Q: What chemical problem does this site pose?

A: The target, a bacterial cysteine-rich protein of the CPCC family, presents aromatic and aliphatic side chains on short strands, bordered by glycine-rich loops and charges of both signs. The binder, a nanobody, has to cover the greasy part while accommodating the polar rim. All structures and binding effects here are computed, so experiments might disagree.

Q: These are the sequences, numbered sequentially along each chain rather than by an antibody scheme.

Target: MIQSSSVCCPCCGHRTLRERGAFEICPVCFWQDDGQDEHNAAESLGGPNEISLSEGRSNYKLFGASRRQDLTHVRLPRPDERVGDA

Starting nanobody: EVQLLESGGGLVQAGDSLRLSCAASGRTGSLYNMGWFRQAPGKEREFVAAIRSRSGSTYYADSVKGRFTISRDNAKNTVYLQMNSLKPEDTAIYYCAAVLVIRDDDYGGSIVHLYWGQGTQVTVSS

Predicted complex (target, then binder):
């Protein structure tokens, strides 16, 4: 079942946010969505994550969280949060 | 539950300063960070500034760096946004936001709650 109001977290790609750029923290990877996306992903823009989106994405692939200090906060995505073919 | 009350908005001239306040009440012990967003007519809401509750670390959008300062009074559970050298493009409704993080024993990880204030209007005339 696809929830029409859910959007994908730019860091981990799971369907965990209600809207982009609204300060929401993804419960899966713990990225706080300050509005970064593809056009500024390589830059650290001074936002609350302290690292670039590209770095957060790499970290998620390596150890399952956007940053190491957030490992105690993250969880696996629920079935309805996973995007089809990953 | 957390309630957020913004104040301090108003009409000022370019070059002026303004100080916004956001008082948090309710269950504030799990506050992770607080911050400010703004939304101008016909534009998307954008990040302005944030402050981490435990460390006091501050974060700013590039468009406001050097002009805006976020701070927190822990005793009052209040955050402030000092806005200096205001420009007409700073005109917007400014929203306070707060994020709480609570450990989730049932599923692992943490439960994240996001709260928004009702907003306060800042208008900067040229």
């Amino acid at each position: 079942m696809i929830q029409s109001s859910s959007v994908c977290c730019p860091c981990c790609g799971h369907r965990t946010l209600r809207e982009r750029g609204a300060f929401e923290i993804c419960p899966v990877c713990f990225w706080q969505d300050d509005g970064q996306d593809e056009h500024n992903a390589a830059e650290s823009l001074g936002g609350p994550n302290e690292i670039s989106l590209s770095e957060g994405r790499s970290n998620y692939k390596l150890f399952g969280a956007s940053r190491r200090q957030d490992l105690t906060h993250v969880r696996l995505p629920r079935p309805d949060e996973r995007v089809g073919d990953a | 539950e957390v309630q957020l009350l913004e104040s301090g908005g108003g009409l000022v001239q370019a070059g002026d300063s303004l100080r916004l306040s956001c008082a948090a009440s309710g269950r504030t012990g799990s506050l992770y960070n607080m911050g400010w967003f703004r939304q101008a007519p016909g534009k998307e809401r954008e990040f302005v500034a944030a402050i981490r509750s435990r460390s006091g670390s501050t974060y700013y959008a590039d468009s406001v760096k050097g002009r805006f300062t976020i701070s927190r009074d822990n005793a009052k559970n209040t955050v402030y946004l000092q806005m200096n050298s205001l420009k007409p493009e700073d005109t917007a409704i400014y929203y306070c936001a707060a994020v709480l993080v609570i450990r989730d024993d049932d599923y692992g990880g943490s439960i994240v709650h996001l709260y928004w204030g009702q907003g306060t209007q800042v208008t900067v005339s040229s």

The binder's Asn33, in CDR1, lies against the target's Phe23 and hydrogen-bonds to Gln32. Is Asn33→Thr an upgrade?

A: No, it is a predicted downgrade, and the starting sequence remains the working design. No reliable bound arrangement emerges. Threonine is shorter and branched, so it may fit less readily in these surroundings.

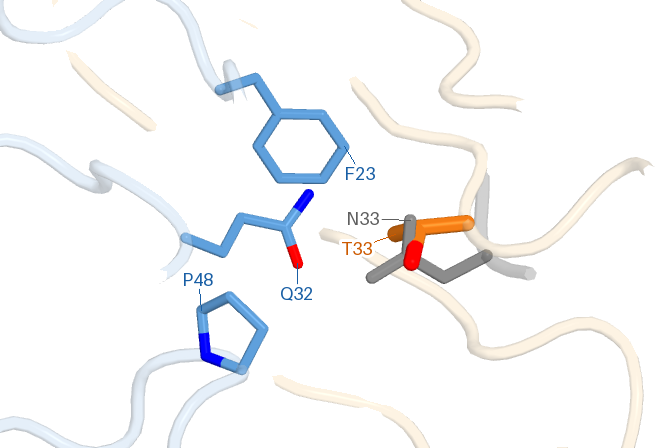
Asn33→Thr beside the target's Phe23, Gln32 and Pro48, with the old side chain gray, the new one orange and target residues blue. Only one of the repeated predictions is pictured each time, with dashes for its possible hydrogen bonds; some don't hold up in repeat predictions, and the text doesn't count them.

Q: Ser53, in the binder's CDR2, has no lasting contact with the target. Does Ser53→Trp leave binding unchanged?

A: No, predicted binding goes up, and Trp53 joins the working design. Tryptophan makes no lasting contact either, so the contacts do not explain the gain.

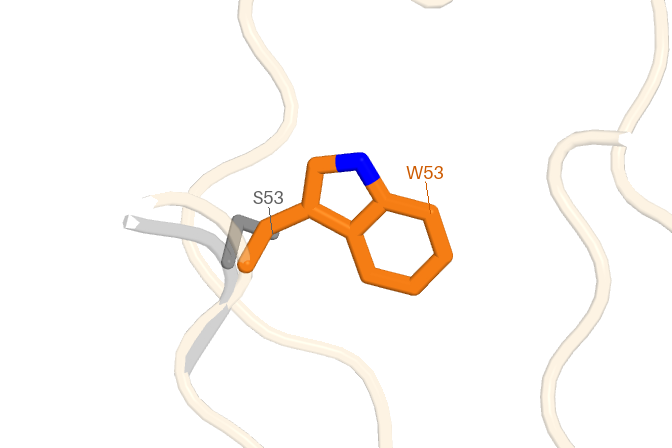
Ser53→Trp, with no target residue near enough to draw.

Q: Binder Asn33 touches Phe23 and Gln32, while Gly109 in CDR3 grazes the target's Thr72, His73 and Val74. How do Asn33→Val and Gly109→Tyr affect the bound state?

A: It is predicted to be greatly destabilised, so both are dropped. The model finds no convincing complex. Valine cannot supply the side-chain hydrogen bond, and tyrosine may crowd the loop; either could be responsible.

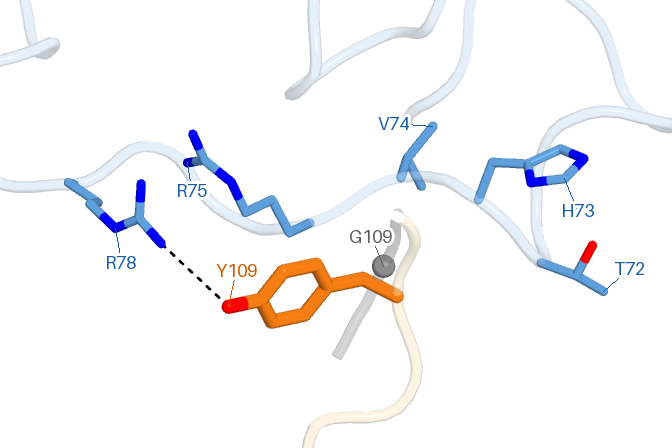
Gly109→Tyr near the target's Thr72, His73, Val74, Arg75 and Arg78.

Q: The binder's Tyr32, in CDR1, rests on Ile25 and Phe30. Is Tyr32→Phe likely to reinforce the interaction?

A: No, it likely undermines it, and tyrosine stays. Phenylalanine covers the same residues. Elsewhere, binder Arg103 gains a hydrogen bond to Thr72, but Phe47 leaves Asp34 and Ala97 leaves Phe23. The hydroxyl may suit this spot near the polar rim.

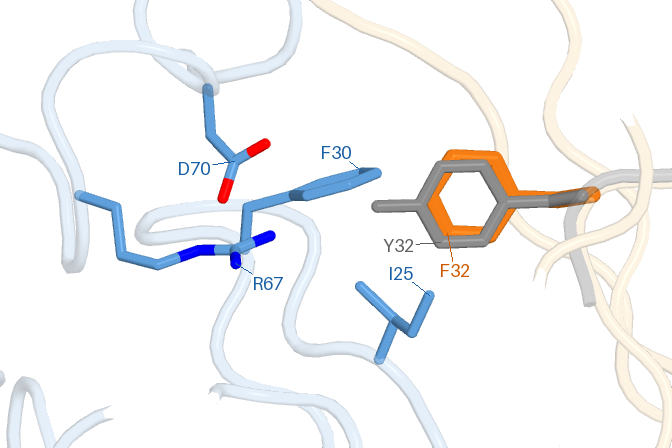
Tyr32→Phe with the target's Ile25, Phe30, Arg67 and Asp70.

Q: Binder Ala50, in CDR2, touches Phe23, and Gly109 brushes Thr72 through Val74. Is Ala50→Tyr with Gly109→Asn an improvement or a regression?

A: A large predicted regression, with no dependable docking, and neither is kept. Tyrosine may fill space that Phe23 needs. However, both steps replacing Gly109 fare badly, so losing glycine's flexibility could also matter.

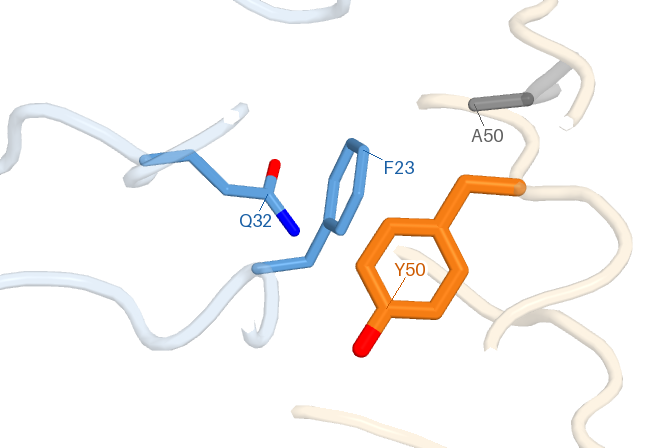
Ala50→Tyr beside the target's Phe23 and Gln32.

Q: Ser110, in the binder's CDR3, sits against His73 and hydrogen-bonds to it, including backbone to backbone. How would binding shift with Ser110→Thr?

A: It would likely weaken sharply, so serine stays. The complex no longer settles into a trustworthy arrangement. The hydroxyl survives, which suggests that the added methyl group disturbs a close backbone pairing.

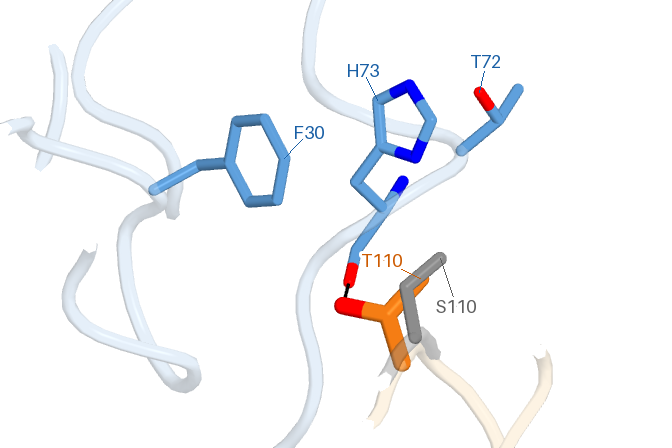
Ser110→Thr with the target's Phe30, Thr72 and His73.

Q: Binder Val112, also in CDR3, leans on Ile25. Is Val112→Pro an upgrade?

A: No, it is a sideways move in the predictions and is not adopted. Proline touches Ile25 and Pro27, and binder Ser110 reaches Phe30, while Phe47 loses Asp34. These changes may offset each other.

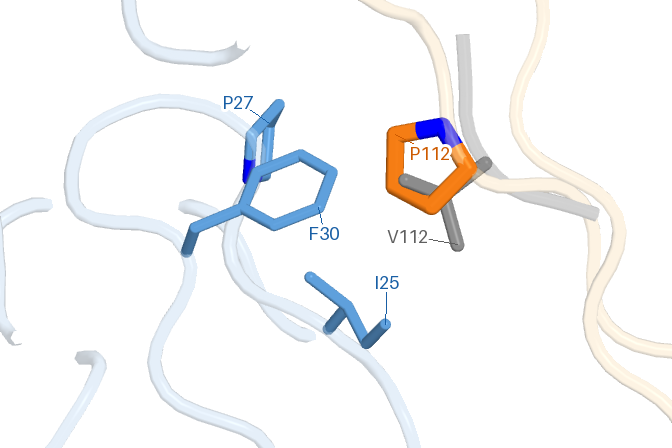
Val112→Pro with the target's Ile25, Pro27 and Phe30.

Q: Binder Ala50 meets Phe23, and Tyr107 in CDR3 only skims Arg78. Do Ala50→Pro and Tyr107→Thr leave binding unchanged?

A: No, modelled binding goes down, and both are discarded. Pro50 touches Pro48 instead of Phe23, Thr107 meets Arg75, and binder Val112 reaches Phe30. Hydrogen bonds from binder Tyr59 to Glu50 and from Tyr60's backbone to Gly46 disappear. Proline may distort its strand, though the swaps cannot be separated.

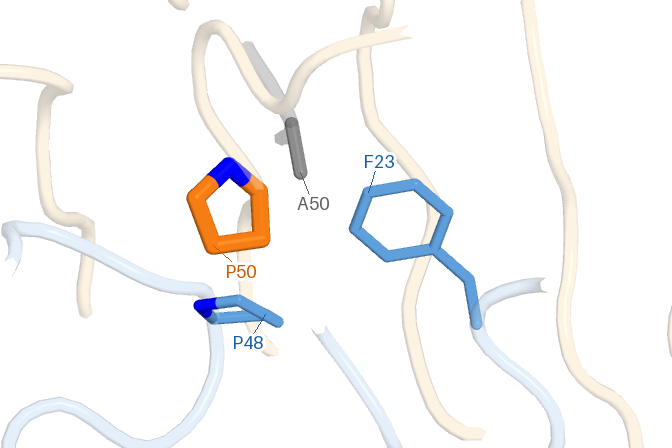
Ala50→Pro with the target's Phe23 and Pro48.

Q: Binder Tyr107 has just that glancing contact with Arg78. What does Tyr107→Arg do to the bound state?

A: It is predicted to be essentially unaltered, so tyrosine remains. The arginine lies near the like-charged Arg78, but at the edge of the interface, water and side-chain mobility probably soften the repulsion.

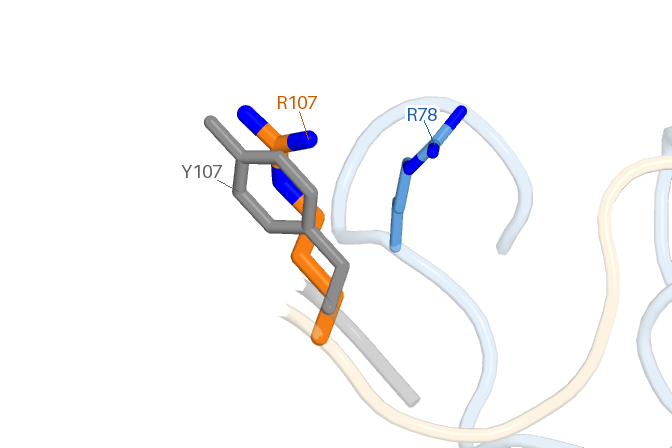
Tyr107→Arg near the target's Arg78.

Q: Binder Arg52, in CDR2, hydrogen-bonds to Pro48's backbone and sits near the target's Arg67. Ser110 pairs with His73. Are Arg52→Ala and Ser110→Ala likely to reinforce the interaction?

A: No, they likely undermine it and are set aside. Ala52 has no steady partner. Ala110 keeps the packing and backbone bond with His73 but loses the side-chain bond. Binder Tyr107 gains a hydrogen bond to Arg78 and Val112 touches Phe30, apparently too little to repay the losses at the swapped positions.

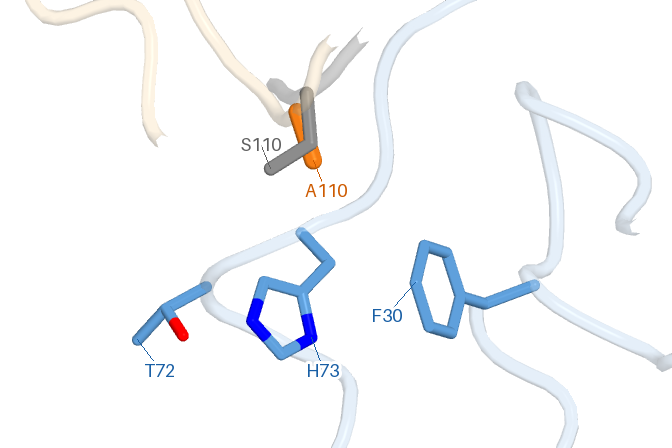
Ser110→Ala with the target's Phe30, Thr72 and His73.

Q: Binder Asn33 contacts Phe23 and Gln32, and Leu114 in CDR3 lies on Phe23 and Glu24. Is Asn33→Thr with Leu114→Arg an improvement or a regression?

A: A predicted improvement, and both enter the working design. Thr33 packs against Phe23 and Gln32 and hydrogen-bonds to the latter. Arg114 retains leucine's contacts and adds a hydrogen bond to Ala22's backbone, despite the target's nearby Arg18. Binder Phe47 lets go of Phe23.

Arginine's long stem can pack while its tip donates hydrogen bonds. Since Thr33 alone fared worse, the gain plausibly comes from Arg114 or from the combination.

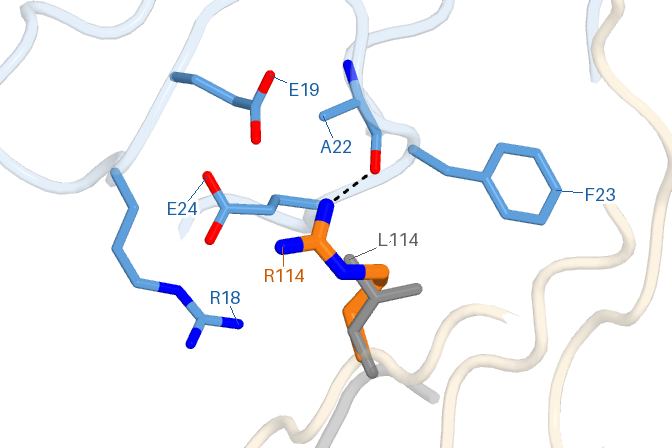
Leu114→Arg with the target's Arg18, Glu19, Ala22, Phe23 and Glu24.

Q: Binder Tyr32 covers Ile25 and Phe30, and Arg52 bonds to Pro48 near Arg67. How would binding shift with Tyr32→Arg and Arg52→Tyr?

A: It would likely weaken, so neither is retained. Arg32 keeps Phe30 and forms a salt bridge with Asp70, but abandons Ile25 and approaches the positive Arg67. Tyr52 hydrogen-bonds to Pro48's backbone and Arg67. Binder Ser110 and Val112 reach Phe30, while Thr33 packs less on Gln32. The new polar links may not make up for lost aromatic cover over Ile25.

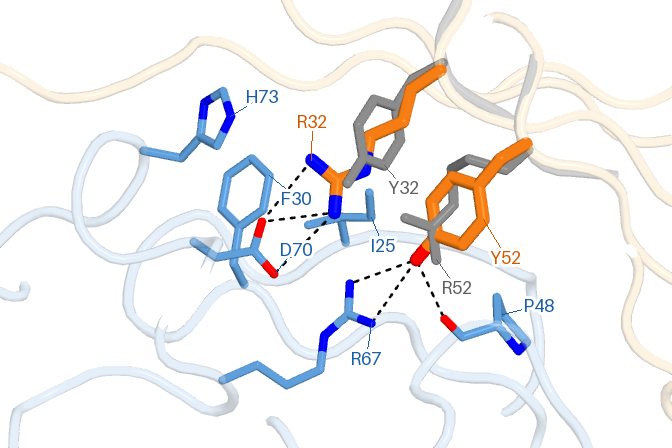
Tyr32→Arg and Arg52→Tyr with the target's Ile25, Phe30, Pro48, Arg67, Asp70 and His73.

Q: Binder Val112 still rests on Ile25. With Thr33 and Arg114 present, is Val112→Pro an upgrade?

A: Yes, it is a predicted upgrade, and Pro112 is carried forward. As before, proline spans Ile25 and Pro27, and binder Ser110 reaches Phe30. This time Phe47 keeps Asp34, though Thr33 stops packing on Gln32. Proline may stiffen the loop over this nonpolar patch, with a benefit that depends on the surrounding sequence.

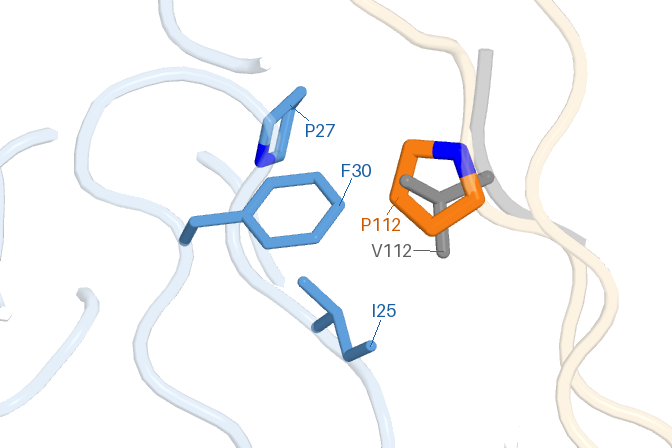
Val112→Pro beside the target's Ile25, Pro27 and Phe30.

Q: Binder Ala97, at the base of CDR3, touches Phe23, while Arg114 lies on Phe23 and Glu24 and bonds to Ala22. Do Ala97→Phe and Arg114→Leu leave binding unchanged?

A: No, computed binding falls steeply, and both are rejected. Phe97 touches Phe23, but Leu114 holds only Glu24. Binder Thr33 loses its bond to Gln32 as Arg52 gains one, Phe37 meets Ala22, and Phe47 moves from Asp34 and Gly47 to Phe23. The added ring may crowd Phe23, compounding the loss of arginine's backbone bond.

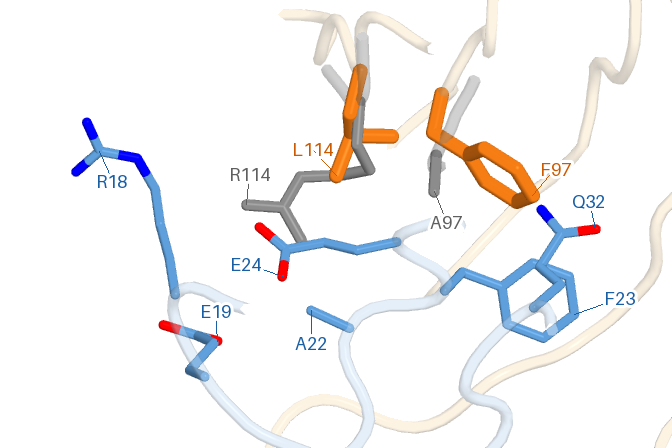
Arg114→Leu and Ala97→Phe with the target's Arg18, Glu19, Ala22, Phe23, Glu24 and Gln32.

Q: Binder Tyr32 lies over Ile25 and Phe30, and Val99 in CDR3 over Phe23 and Ile25. How do Tyr32→Asn and Val99→Ser affect the bound state?

A: It is strongly destabilised in the model, so the old residues stay. Asn32 merely grazes Ile25 and Gln32. Ser99 hydrogen-bonds to Phe23's backbone and Gln32, while binder Thr33 loses its own bond to Gln32. Together, the small polar residues probably leave the greasy centre poorly covered.

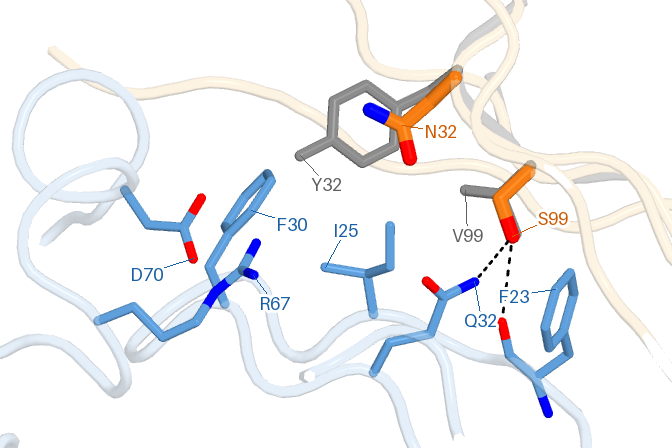
Val99→Ser and Tyr32→Asn with the target's Phe23, Ile25, Phe30, Gln32, Arg67 and Asp70.

Q: Binder Arg103, in CDR3, hydrogen-bonds to Thr72's backbone, and Arg114 to Ala22's while touching Phe23 and Glu24. Are Arg103→Pro and Arg114→His likely to reinforce the interaction?

A: No, they likely undermine it severely, and neither is taken up. Pro103 has no stable contact. His114 touches Glu24 and bonds to Ile25's backbone, giving up Ala22 and Phe23. Binder Phe47 trades Asp34 for Phe23. Losing both arginine anchors could explain the drop, as could proline reshaping the loop.

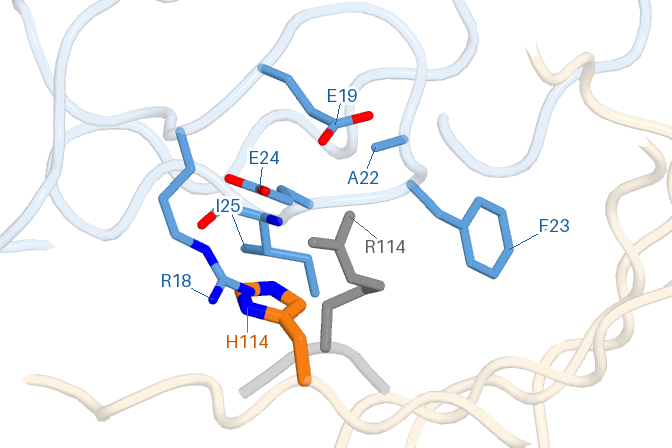
Arg114→His with the target's Arg18, Glu19 and Ala22 through Ile25.

Q: Binder Gly35, in CDR1, makes only faint contact with Phe23. Is Gly35→Thr an improvement or a regression?

A: A large predicted regression, so glycine stays. Thr35 finds no steady partner, binder Thr33 loses Phe23 and its Gln32 bond, and Arg45 loses its salt bridge with Glu19. New contacts from binder Tyr32 to Asp70, Phe47 to Phe23 and Val101 to His73 do not compensate. Glycine probably leaves room for Phe23 to nestle in.

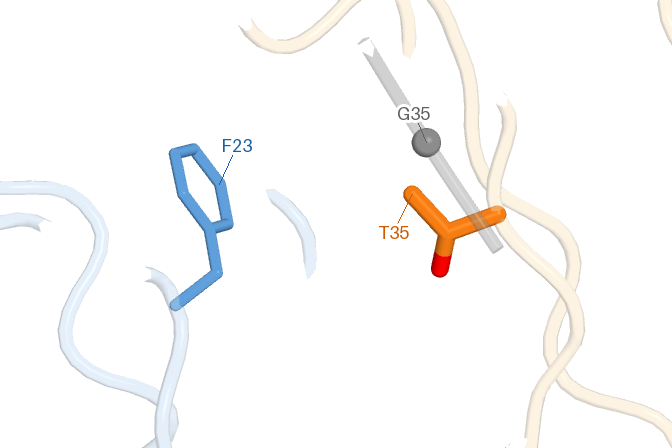
Gly35→Thr beside the target's Phe23.

Q: Binder Val101, in CDR3, sits on Phe30. How would binding shift with Val101→Met?

A: It would likely weaken, and valine is kept. Methionine still touches Phe30, but binder Ser110 loses Phe30 and its backbone bond to His73, and Thr33 loses its Gln32 bond. Binder Asp104 gains a salt bridge with Arg78, and Tyr107 engages Val74 and Arg75. The longer side chain seems to displace the loop, exchanging central contacts for peripheral ones.

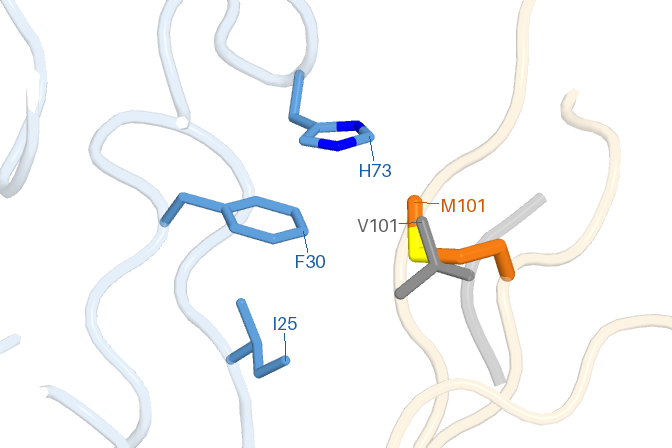
Val101→Met with the target's Ile25, Phe30 and His73.

Q: Binder Arg114 packs along Phe23 and Glu24 and bonds to Ala22. Is Arg114→Val an upgrade?

A: No, it is a predicted downgrade and is left out. Valine preserves the packing and removes the like charge near Arg18, but cannot make the Ala22 bond. Binder Thr33 and Arg52 gain contacts with Gln32, and Phe47 with Phe23. This single swap suggests that arginine's reach and hydrogen bond outweigh the repulsion.

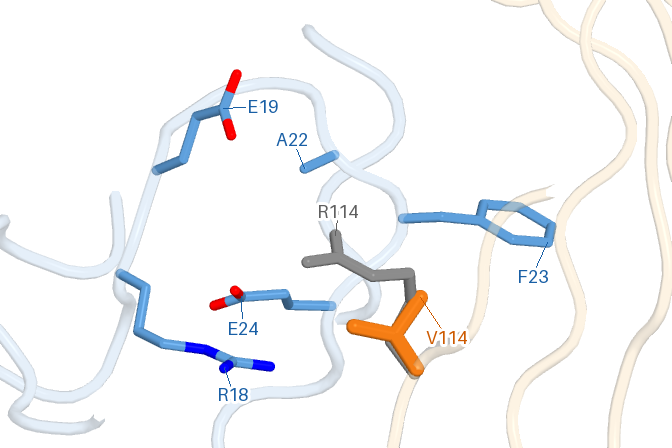
Arg114→Val with the target's Arg18, Glu19, Ala22, Phe23 and Glu24.

Q: Which design is best overall?

A: The one carrying Asn33→Thr, Ser53→Trp, Val112→Pro and Leu114→Arg. It is predicted to bind far better than the start, with a confidently modelled interface.

Final nanobody: EVQLLESGGGLVQAGDSLRLSCAASGRTGSLYTMGWFRQAPGKEREFVAAIRWRSGSTYYADSVKGRFTISRDNAKNTVYLQMNSLKPEDTAIYYCAAVLVIRDDDYGGSIPHRYWGQGTQVTVSS

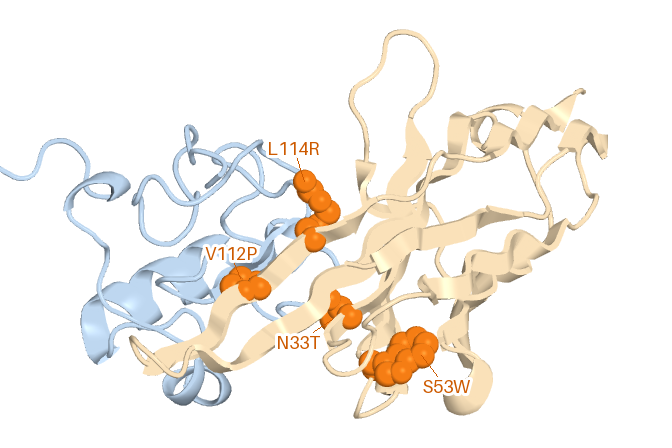
The final complex, with the target pale blue, the binder pale orange and side chains that differ from the start as orange spheres.

Q: What does this target want from a binder?

A: The predictions favor snug cover over the target's Phe23, Ile25 and Phe30. On the binder, that means Tyr32, Phe37, compact valines at 99 and 101, and little bulk at Gly35, Ala50 and Ala97. Pro112 extends the cover to Pro27, and it and Thr33 are favored only in designs that include Arg114.

Around that centre, they favor hydrogen bonds to the target's backbone: Arg114 to Ala22, Ser110 to His73, Arg103 to Thr72, Arg52 to Pro48 and Tyr60 to Gly46. Binder Thr33, Tyr59 and Arg45 add polar links to Gln32, Glu50 and Glu19. Trp53 is favored for reasons the contacts leave open.

They disfavor crowding Phe23, branching at 110, lengthening 101, and trading central nonpolar packing for extra polar contacts.